# Fitting a minibinder to a LEA-2 domain protein

A tryptophan sits in a short loop between two strands of our target, a late embryogenesis abundant LEA-2 subgroup domain-containing protein from Chitinophagaceae. What does a binder need in order to settle on the surface around that ring?

The target: MSTLTKILATTVIGAGAIAGWSYLKNLKTAGAELEIVPKAAIHSLSWNGLTIRLDVLLKNPTNGSFSLIAPFIKLLYKDTTVGSSTPVNKEFKLPAHGELMIDNIMVQIPMSNVFSVVFTLIKALTAGEATTLTVRTITTINLGIIKLPYENKQDITIKK

The starting design, a 73-residue minibinder: QPTKDEAIDRFEEFFREFADDDGDDDDDDDDFDPDDFDEGPERFRKLVRKNGNPPPLLDFLRFFIQYILDELI

In silico complex, binder last:
């Protein structure tokens, strides 16, 4: 057992609230600083709809480690949900200063919404206007003794 | 990989082909507002009702969706 491990164990017992608060504060900062690198491809397109496969690389630049449930993804246009993934009850670990690939997130879009999105995008682009799609990422972060709901909204601008 | 102009041209060509200038009898939805997303499903249903499930529609949708994904990645 390393000297560092003994020091951490002793400190936690004697100053648990302070150490716990510092740990939570670091994870709260990590939530704001977490880097998300998506990759997307068409999984299937049929008269039943479109399925997009997302693979998401998460980068944690912080000293805190945590776990999260497989993210639930919503695709939105102007606050209207046009598609979503299927919830997967699987927990992933994201270590301090580590990276995590969450692959095979399947986002399903009904065919009527596929057409609406495509038609709307083409109309906006023809008018020379930029338009925006929004990706909501919804998960639960497990910090051990507490589970925090987490949501990130990322706007993707399509122009020209 | 298609450009934006190629994708728009292919959409307009596709829509014209499946409309076959039949839009002259249809006086609804001509003033479709791009910001009025809720009318998209109705316009899709009208297109399918008017033309059926035309095979080139899937090819066009795949082409344009691939274009969108390539622009994002």
């Amino acid at each position: 057992m390393s000297t560092l491990t003994k020091i951490l164990a002793t400190t936690v017992i004697g100053a648990g609230a302070i150490a716990g608060w510092s740990y939570l504060k670091n994870l709260k900062t990590a939530g704001a600083e977490l880097e998300i690198v998506p990759k997307a491809a068409i999984h299937s397109l049929s008269w039943n709809g479109l399925t997009i496969r997302l693979d998401v690389l998460l980068k944690n630049p912080t000293n805190g480690s945590f776990s999260l449930i497989a993210p639930f993804i919503k695709l939105l246009y102007k606050d209207t949900t046009v598609g979503s993934s299927t919830p997967v009850n699987k927990e992933f670990k994201l270590p301090a200063h580590g990276e995590l690939m969450i692959d095979n997130i399947m986002v399903q879009i009904p065919m009527s919404n596929v057409f609406s999105v495509v038609f709307t995008l083409i109309k906006a682009l023809t008018a020379g206007e930029a338009t925006t799609l929004t990706v909501r990422t919804i998960t639960t972060i497990n910090l051990g003794i507490i589970k925090l709901p987490y949501e990130n909204k990322q706007d993707i601008t399509i122009k020209k | 990989q298609p450009t934006k102009d190629e994708a728009i041209d292919r959409f307009e060509e596709f829509f014209r082909e499946f409309a076959d200038d039949d839009g002259d009898d249809d006086d609804d939805d001509d003033d479709f507002d791009p910001d009025d997303f809720d009318e998209g499903p109705e316009r899709f249903r009208k297109l399918v009702r008017k033309n059926g499930n035309p095979p080139p529609l899937l090819d066009f949708l795949r082409f344009f969706i691939q274009y969108i994904l390539d622009e994002l990645i």

All structures and binding changes here are computed predictions, not laboratory measurements. Each trial edits the working design, meaning the best binder so far, and only improvements are carried forward.

## Trial 1

Q: We make L57->K and L69->F in helix 3 of the binder. The starting design has no reliable placement on the target, so what these leucines touch is unknown. Does the variant retain less affinity than the working design?

A: Yes, it is predicted to retain less. It cannot be placed reliably either, so contacts offer no explanation.

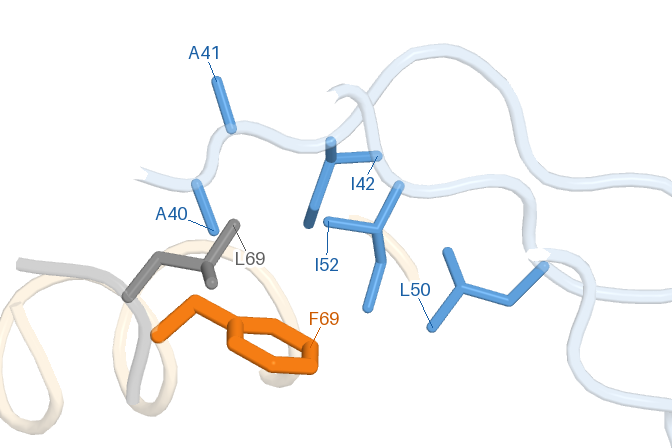
L69->F near target A40, I42 and L50, with the old side chain gray, the new one orange and target residues blue. Each close-up shows one of several predicted models, with close polar atoms joined by dashes; the text goes by what most predictions agree on, which may be fewer bonds.

## Trial 2

Q: F44->H in helix 2 and I65->K in helix 3 put polar side chains in place of hydrophobic ones whose partners are unknown. Would you call the result a stronger or weaker binder?

A: Weaker, by prediction, and its placement stays uncertain. Losing nonpolar surface may be the cost, but we have no contacts to support that.

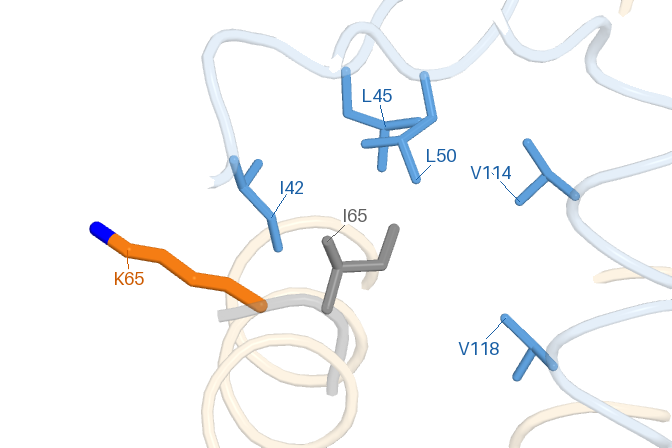
I65->K near target I42, L50, V114 and V118.

## Trial 3

Q: Binder P41 lies in helix 2, also without known partners. So if we introduce P41->N, does binding go down?

A: No, predicted binding goes up, and the edit enters the working design. The binder now takes a definite position, with N41 hydrogen bonding to target S112 and S116, including a backbone bond with S116. Proline has neither a backbone NH nor a polar side chain, so asparagine probably suits these serines better.

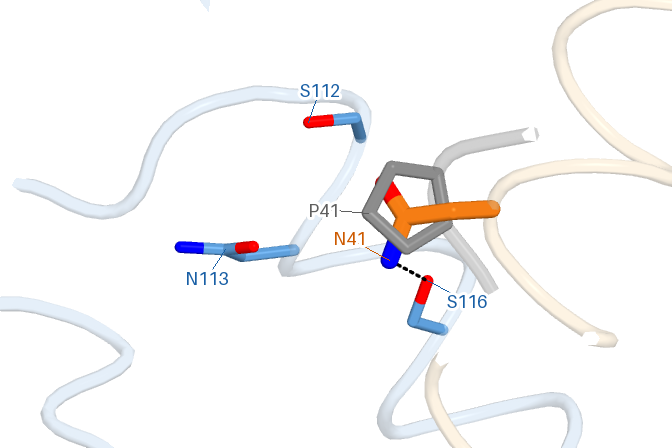
P41->N near target S112, N113 and S116.

## Trial 4

Q: Binder L58, in helix 3, rests against target L45, S46 and the loop tryptophan, W47. Would L58->W hurt how this binder sticks?

A: Yes, it is predicted to hurt, and the placement becomes uncertain again. An indole is probably too bulky for the space that leucine fills. We keep L58.

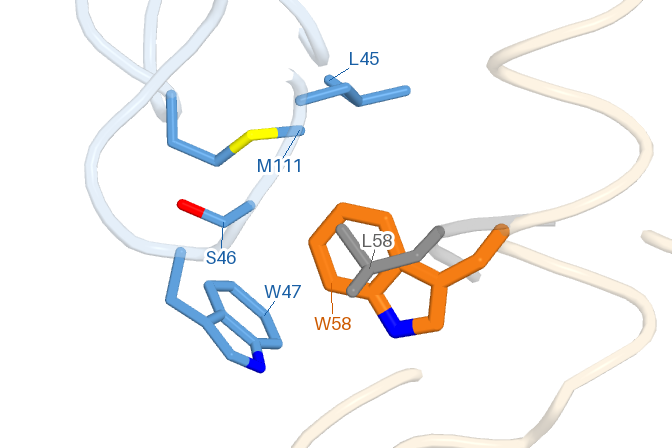
L58->W near target L45, S46 and W47.

## Trial 5

Q: Binder F37, in helix 2, nestles among target Y77, V82, N113, S116 and V117, with a backbone hydrogen bond to S116. Binder N53, in a loop, touches target W47. Do F37->W and N53->M give better affinity than the working design has?

A: No, far poorer predicted affinity, with no dependable binding geometry. Tryptophan may overfill the niche around F37, or the binder's loop may need its asparagine; the paired edits leave both possible.

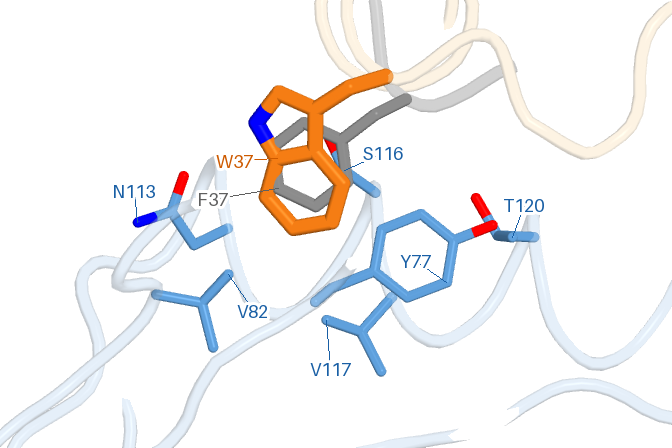
F37->W near target Y77, V82, S116 and V117.

## Trial 6

Q: Binder F15, in helix 1, touches target F115, while binder F44 meets target M111, S112 and F115. In which direction do F15->M and F44->Q push binding?

A: Sharply downward in the prediction, and the binder loses its defined position. Both edits remove a ring beside target F115, which suggests that an aromatic cluster matters here.

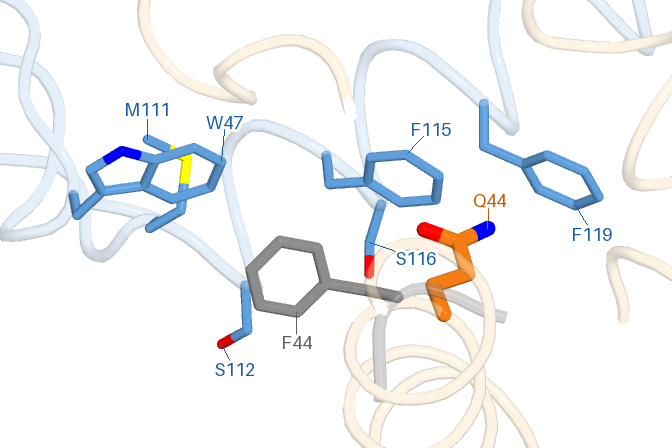
F44->Q, overlaid on the earlier design's pose, near target W47, M111 and F115.

## Trial 7

Q: Binder K4, in helix 1, lies against target K160, and binder N53 against target W47. Does the variant with K4->E and N53->G retain less affinity?

A: Yes, much less is predicted, and no clear placement survives. Glutamate might seem a good neighbour for lysine, but glycine removes the side chain beside W47 and may loosen the binder's loop. Either edit could be responsible.

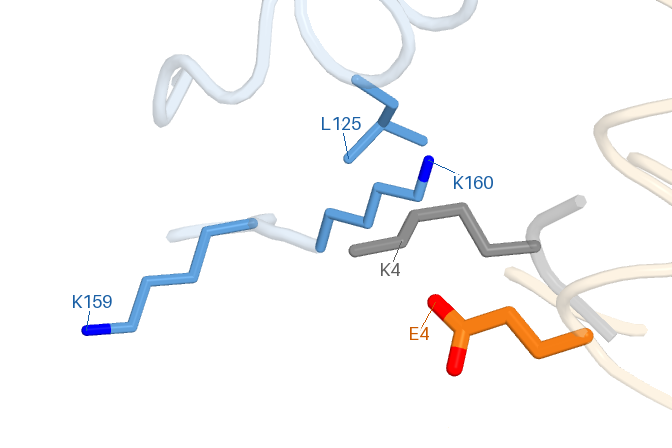
K4->E near target L125, K159 and K160.

## Trial 8

Q: In helix 3, binder F60 touches target V118 and I122, and binder L61 touches target M111, V114 and V118. With F60->L and L61->I, would you call the binder stronger or weaker?

A: Stronger, as modelled, and both edits stay. L60 has no persistent partner, and I61 keeps only M111. Elsewhere, binder F11 gains target F115 and V118, binder N41 settles against target S112, and binder K4 leaves target K160. Trimming helix 3 may make room for helix 1 to reach the target.

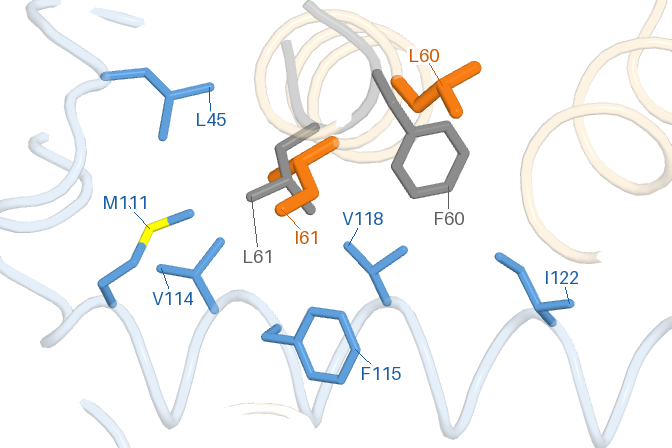
L61->I and F60->L near target M111, V114, V118 and I122.

## Trial 9

Q: Binder I65 sits among target I42, L50, V114 and V118, and binder N53 still touches target W47. So if we introduce N53->I and I65->L, does binding go down?

A: Yes, predicted binding drops steeply, and the complex becomes ill defined. The hydrophobic pocket may need isoleucine's particular branching. However, every replacement of N53 so far accompanies a large loss, so the loop is also a suspect.

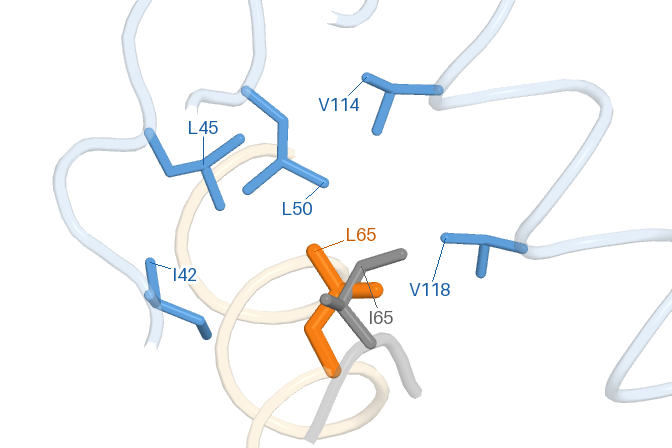
I65->L near target I42, L50, V114 and V118.

## Trial 10

Q: In helix 1, binder I8 touches target L125, and binder E12 hydrogen bonds to target T126. Would I8->L and E12->R hurt how the binder sticks?

A: Yes, they are predicted to hurt. L8 shifts to target I122, and R12 keeps the bond to T126. Binder F11 loses target F115, and binder D36 loses target T120 and K123. A small repositioning may be spreading across the interface.

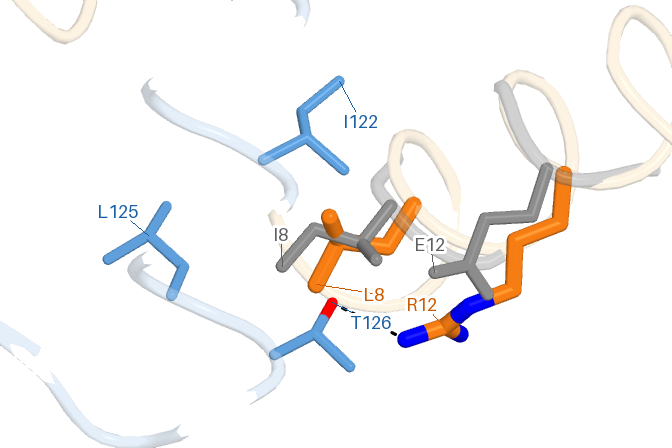
I8->L and E12->R near target I122, L125 and T126.

## Trial 11

Q: Binder P34, in a loop, has no regular partner on the target, while binder R43, in helix 2, leans on target F119. Do P34->F and R43->I give better affinity?

A: Yes, better predicted affinity, and both are carried forward. I43 reaches target F115 as well as F119, and a nonpolar side chain plausibly suits those rings. F34 finds no lasting contact, though it could contribute through the loop's shape.

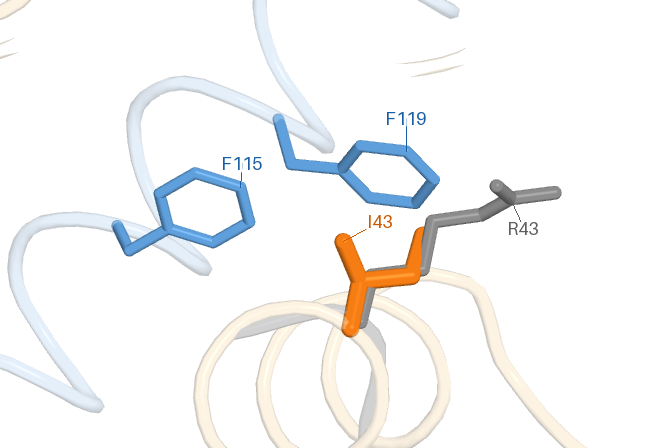
R43->I near target F115 and F119.

## Trial 12

Q: I73, at the binder's C terminus, does not consistently reach the target. In which direction does I73->N push binding?

A: Nowhere; predicted binding stays about level. N73 hydrogen bonds to the backbone of target A40, and binder L69 gains target I42. The new bond may merely repay the cost of shedding water. The working design keeps I73.

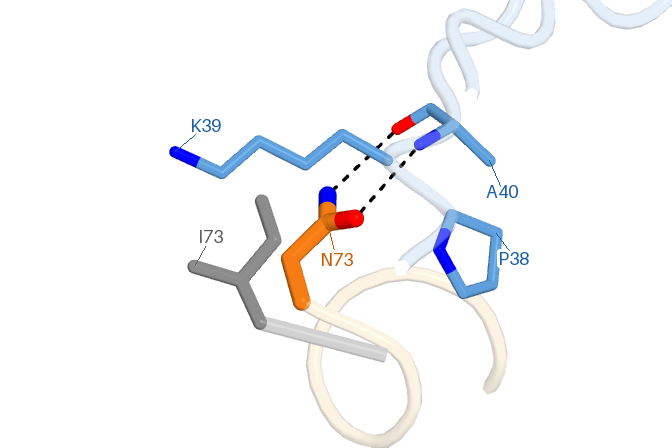
I73->N near target P38, K39 and A40.

## Trial 13

Q: Binder F44 now touches target W47, M111, S112 and F115, and binder L58 lies along target L45, S46 and W47. Does the variant with F44->S and L58->H retain less affinity?

A: Yes, far less by prediction, and its position cannot be trusted. Both edits make neighbours of W47 more polar, probably stripping away the ring's hydrophobic cover.

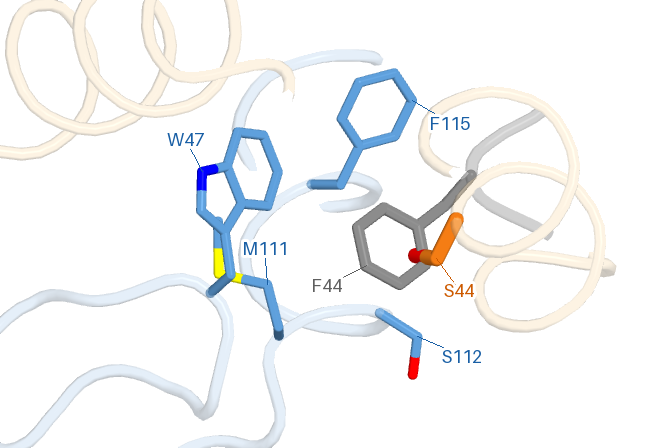
F44->S, overlaid on the earlier design's pose, near target W47, M111 and F115.

## Trial 14

Q: Binder K4 only grazes target L125 and K160, binder L72 in helix 3 touches target I156, and binder I73 remains unengaged. With K4->R, L72->Y and I73->N, would you call the binder stronger or weaker?

A: Stronger, as computed, and all three edits stay. R4 rests on target L125, while Y72 spans target P38, A40, V135 and I156. N73 touches target K39 and bonds to the A40 backbone. Binder L69 and E71 gain target I42 and I156 respectively, though binder Y67 loses its hydrogen bond to the backbone of target K159. Since I73->N alone changes little, tyrosine's reach across the strands is an attractive explanation, but this trial does not isolate it.

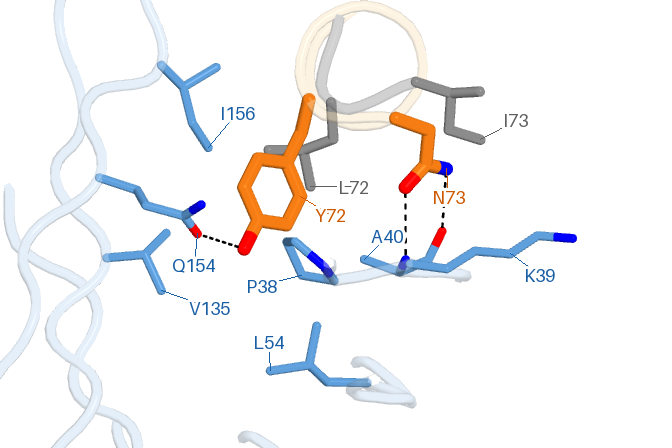
L72->Y and I73->N near target P38, K39, A40, V135 and I156.

## Trial 15

Q: Binder F11, in helix 1, covers target F115, V118 and I122, and binder L58 still meets target L45, S46 and W47. So if we introduce F11->H and L58->V, does binding go down?

A: Yes, a large drop is predicted. H11 keeps only I122 and V58 loses S46, although binder L57 gains target F115. The smaller side chains probably leave both hydrophobic patches underfilled.

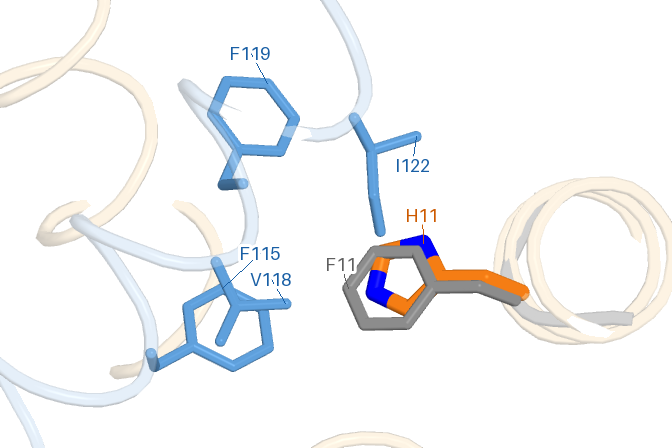
F11->H near target F115, V118 and I122.

## Trial 16

Q: Binder D21 in helix 1 and E42 in helix 2 have no sustained contact with the target. Would D21->L and E42->K hurt how the binder sticks?

A: No, no real effect is predicted. Neither replacement engages the target, which probably explains why such different chemistry is tolerated. Neither is kept.

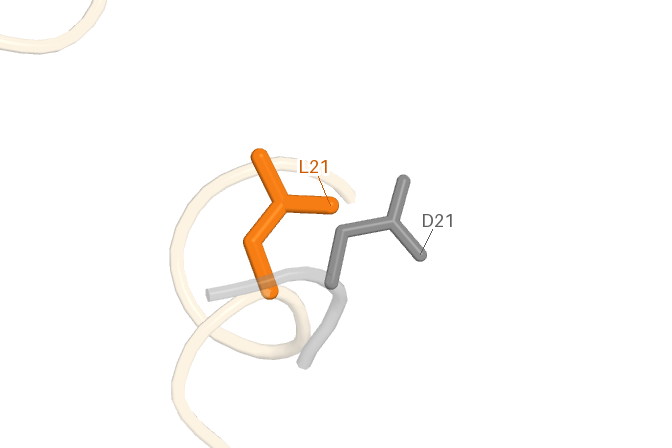
D21->L, with no target residue close enough to draw.

## Trial 17

Q: Binder F11 still covers target F115, V118 and I122, and binder R62, in helix 3, touches target L45. Do F11->W and R62->E give better affinity?

A: Yes, better predicted affinity, and both are kept. W11 holds the old partners and adds target F119, while E62 still touches L45. Binder N73 settles against target A40, while binder E12 and F37 stop pressing on target I122 and T120 respectively. The larger ring plausibly covers this hydrophobic face more fully, though the charge reversal may also contribute.

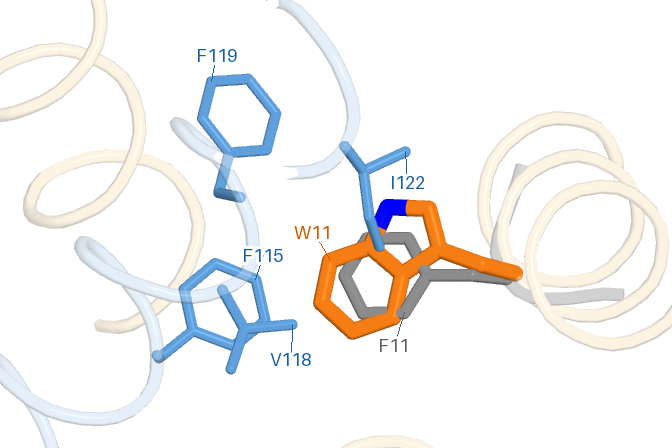
F11->W near target F115, V118, F119 and I122.

## What this target wants

The design from trial 17 is the best overall, with a confidently modelled interface and far better predicted binding than the start. It carries K4->R, F11->W, P34->F, P41->N, R43->I, F60->L, L61->I, R62->E, L72->Y and I73->N.

Its sequence: QPTRDEAIDRWEEFFREFADDDGDDDDDDDDFDFDDFDEGNEIFRKLVRKNGNPPPLLDLIEFFIQYILDEYN

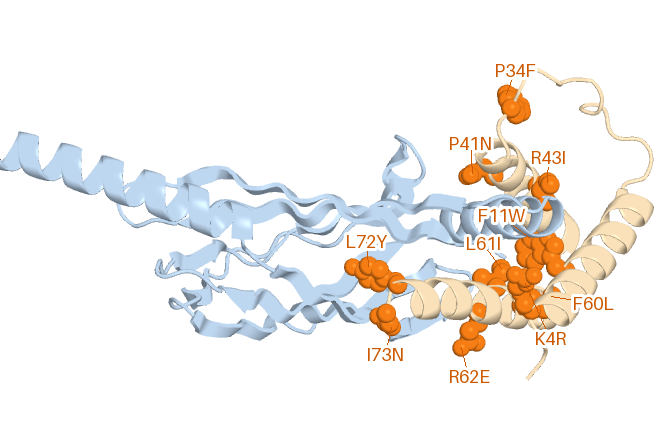
The final complex, with the target pale blue, the binder pale orange and side chains that differ from the start as orange spheres.

The predictions favor broad hydrophobic cover on the target's helical face of F115, V118, F119 and I122, supplied by aromatic binder residues W11, F15 and F44 together with I43. Target W47 is flanked by binder F44, N53 and L58, and at position 58 leucine fares better than tryptophan. Binder I65 bridges the target's strand and helix residues, F37 fills the niche by target Y77 and V82, and Y72 lies across the strands.

Polar groups are favored where they have partners. Binder N41, the only improvement made by a single edit, hydrogen bonds to target S116, and binder D36 and E39 form salt bridges with target K123.

The predictions argue against proline at binder position 41, extra bulk at 37 or 58, smaller or more polar side chains at 11, 44 or 58, and replacing N53 or I65. Most of these cautions come from combined edits, so each position's share remains an inference.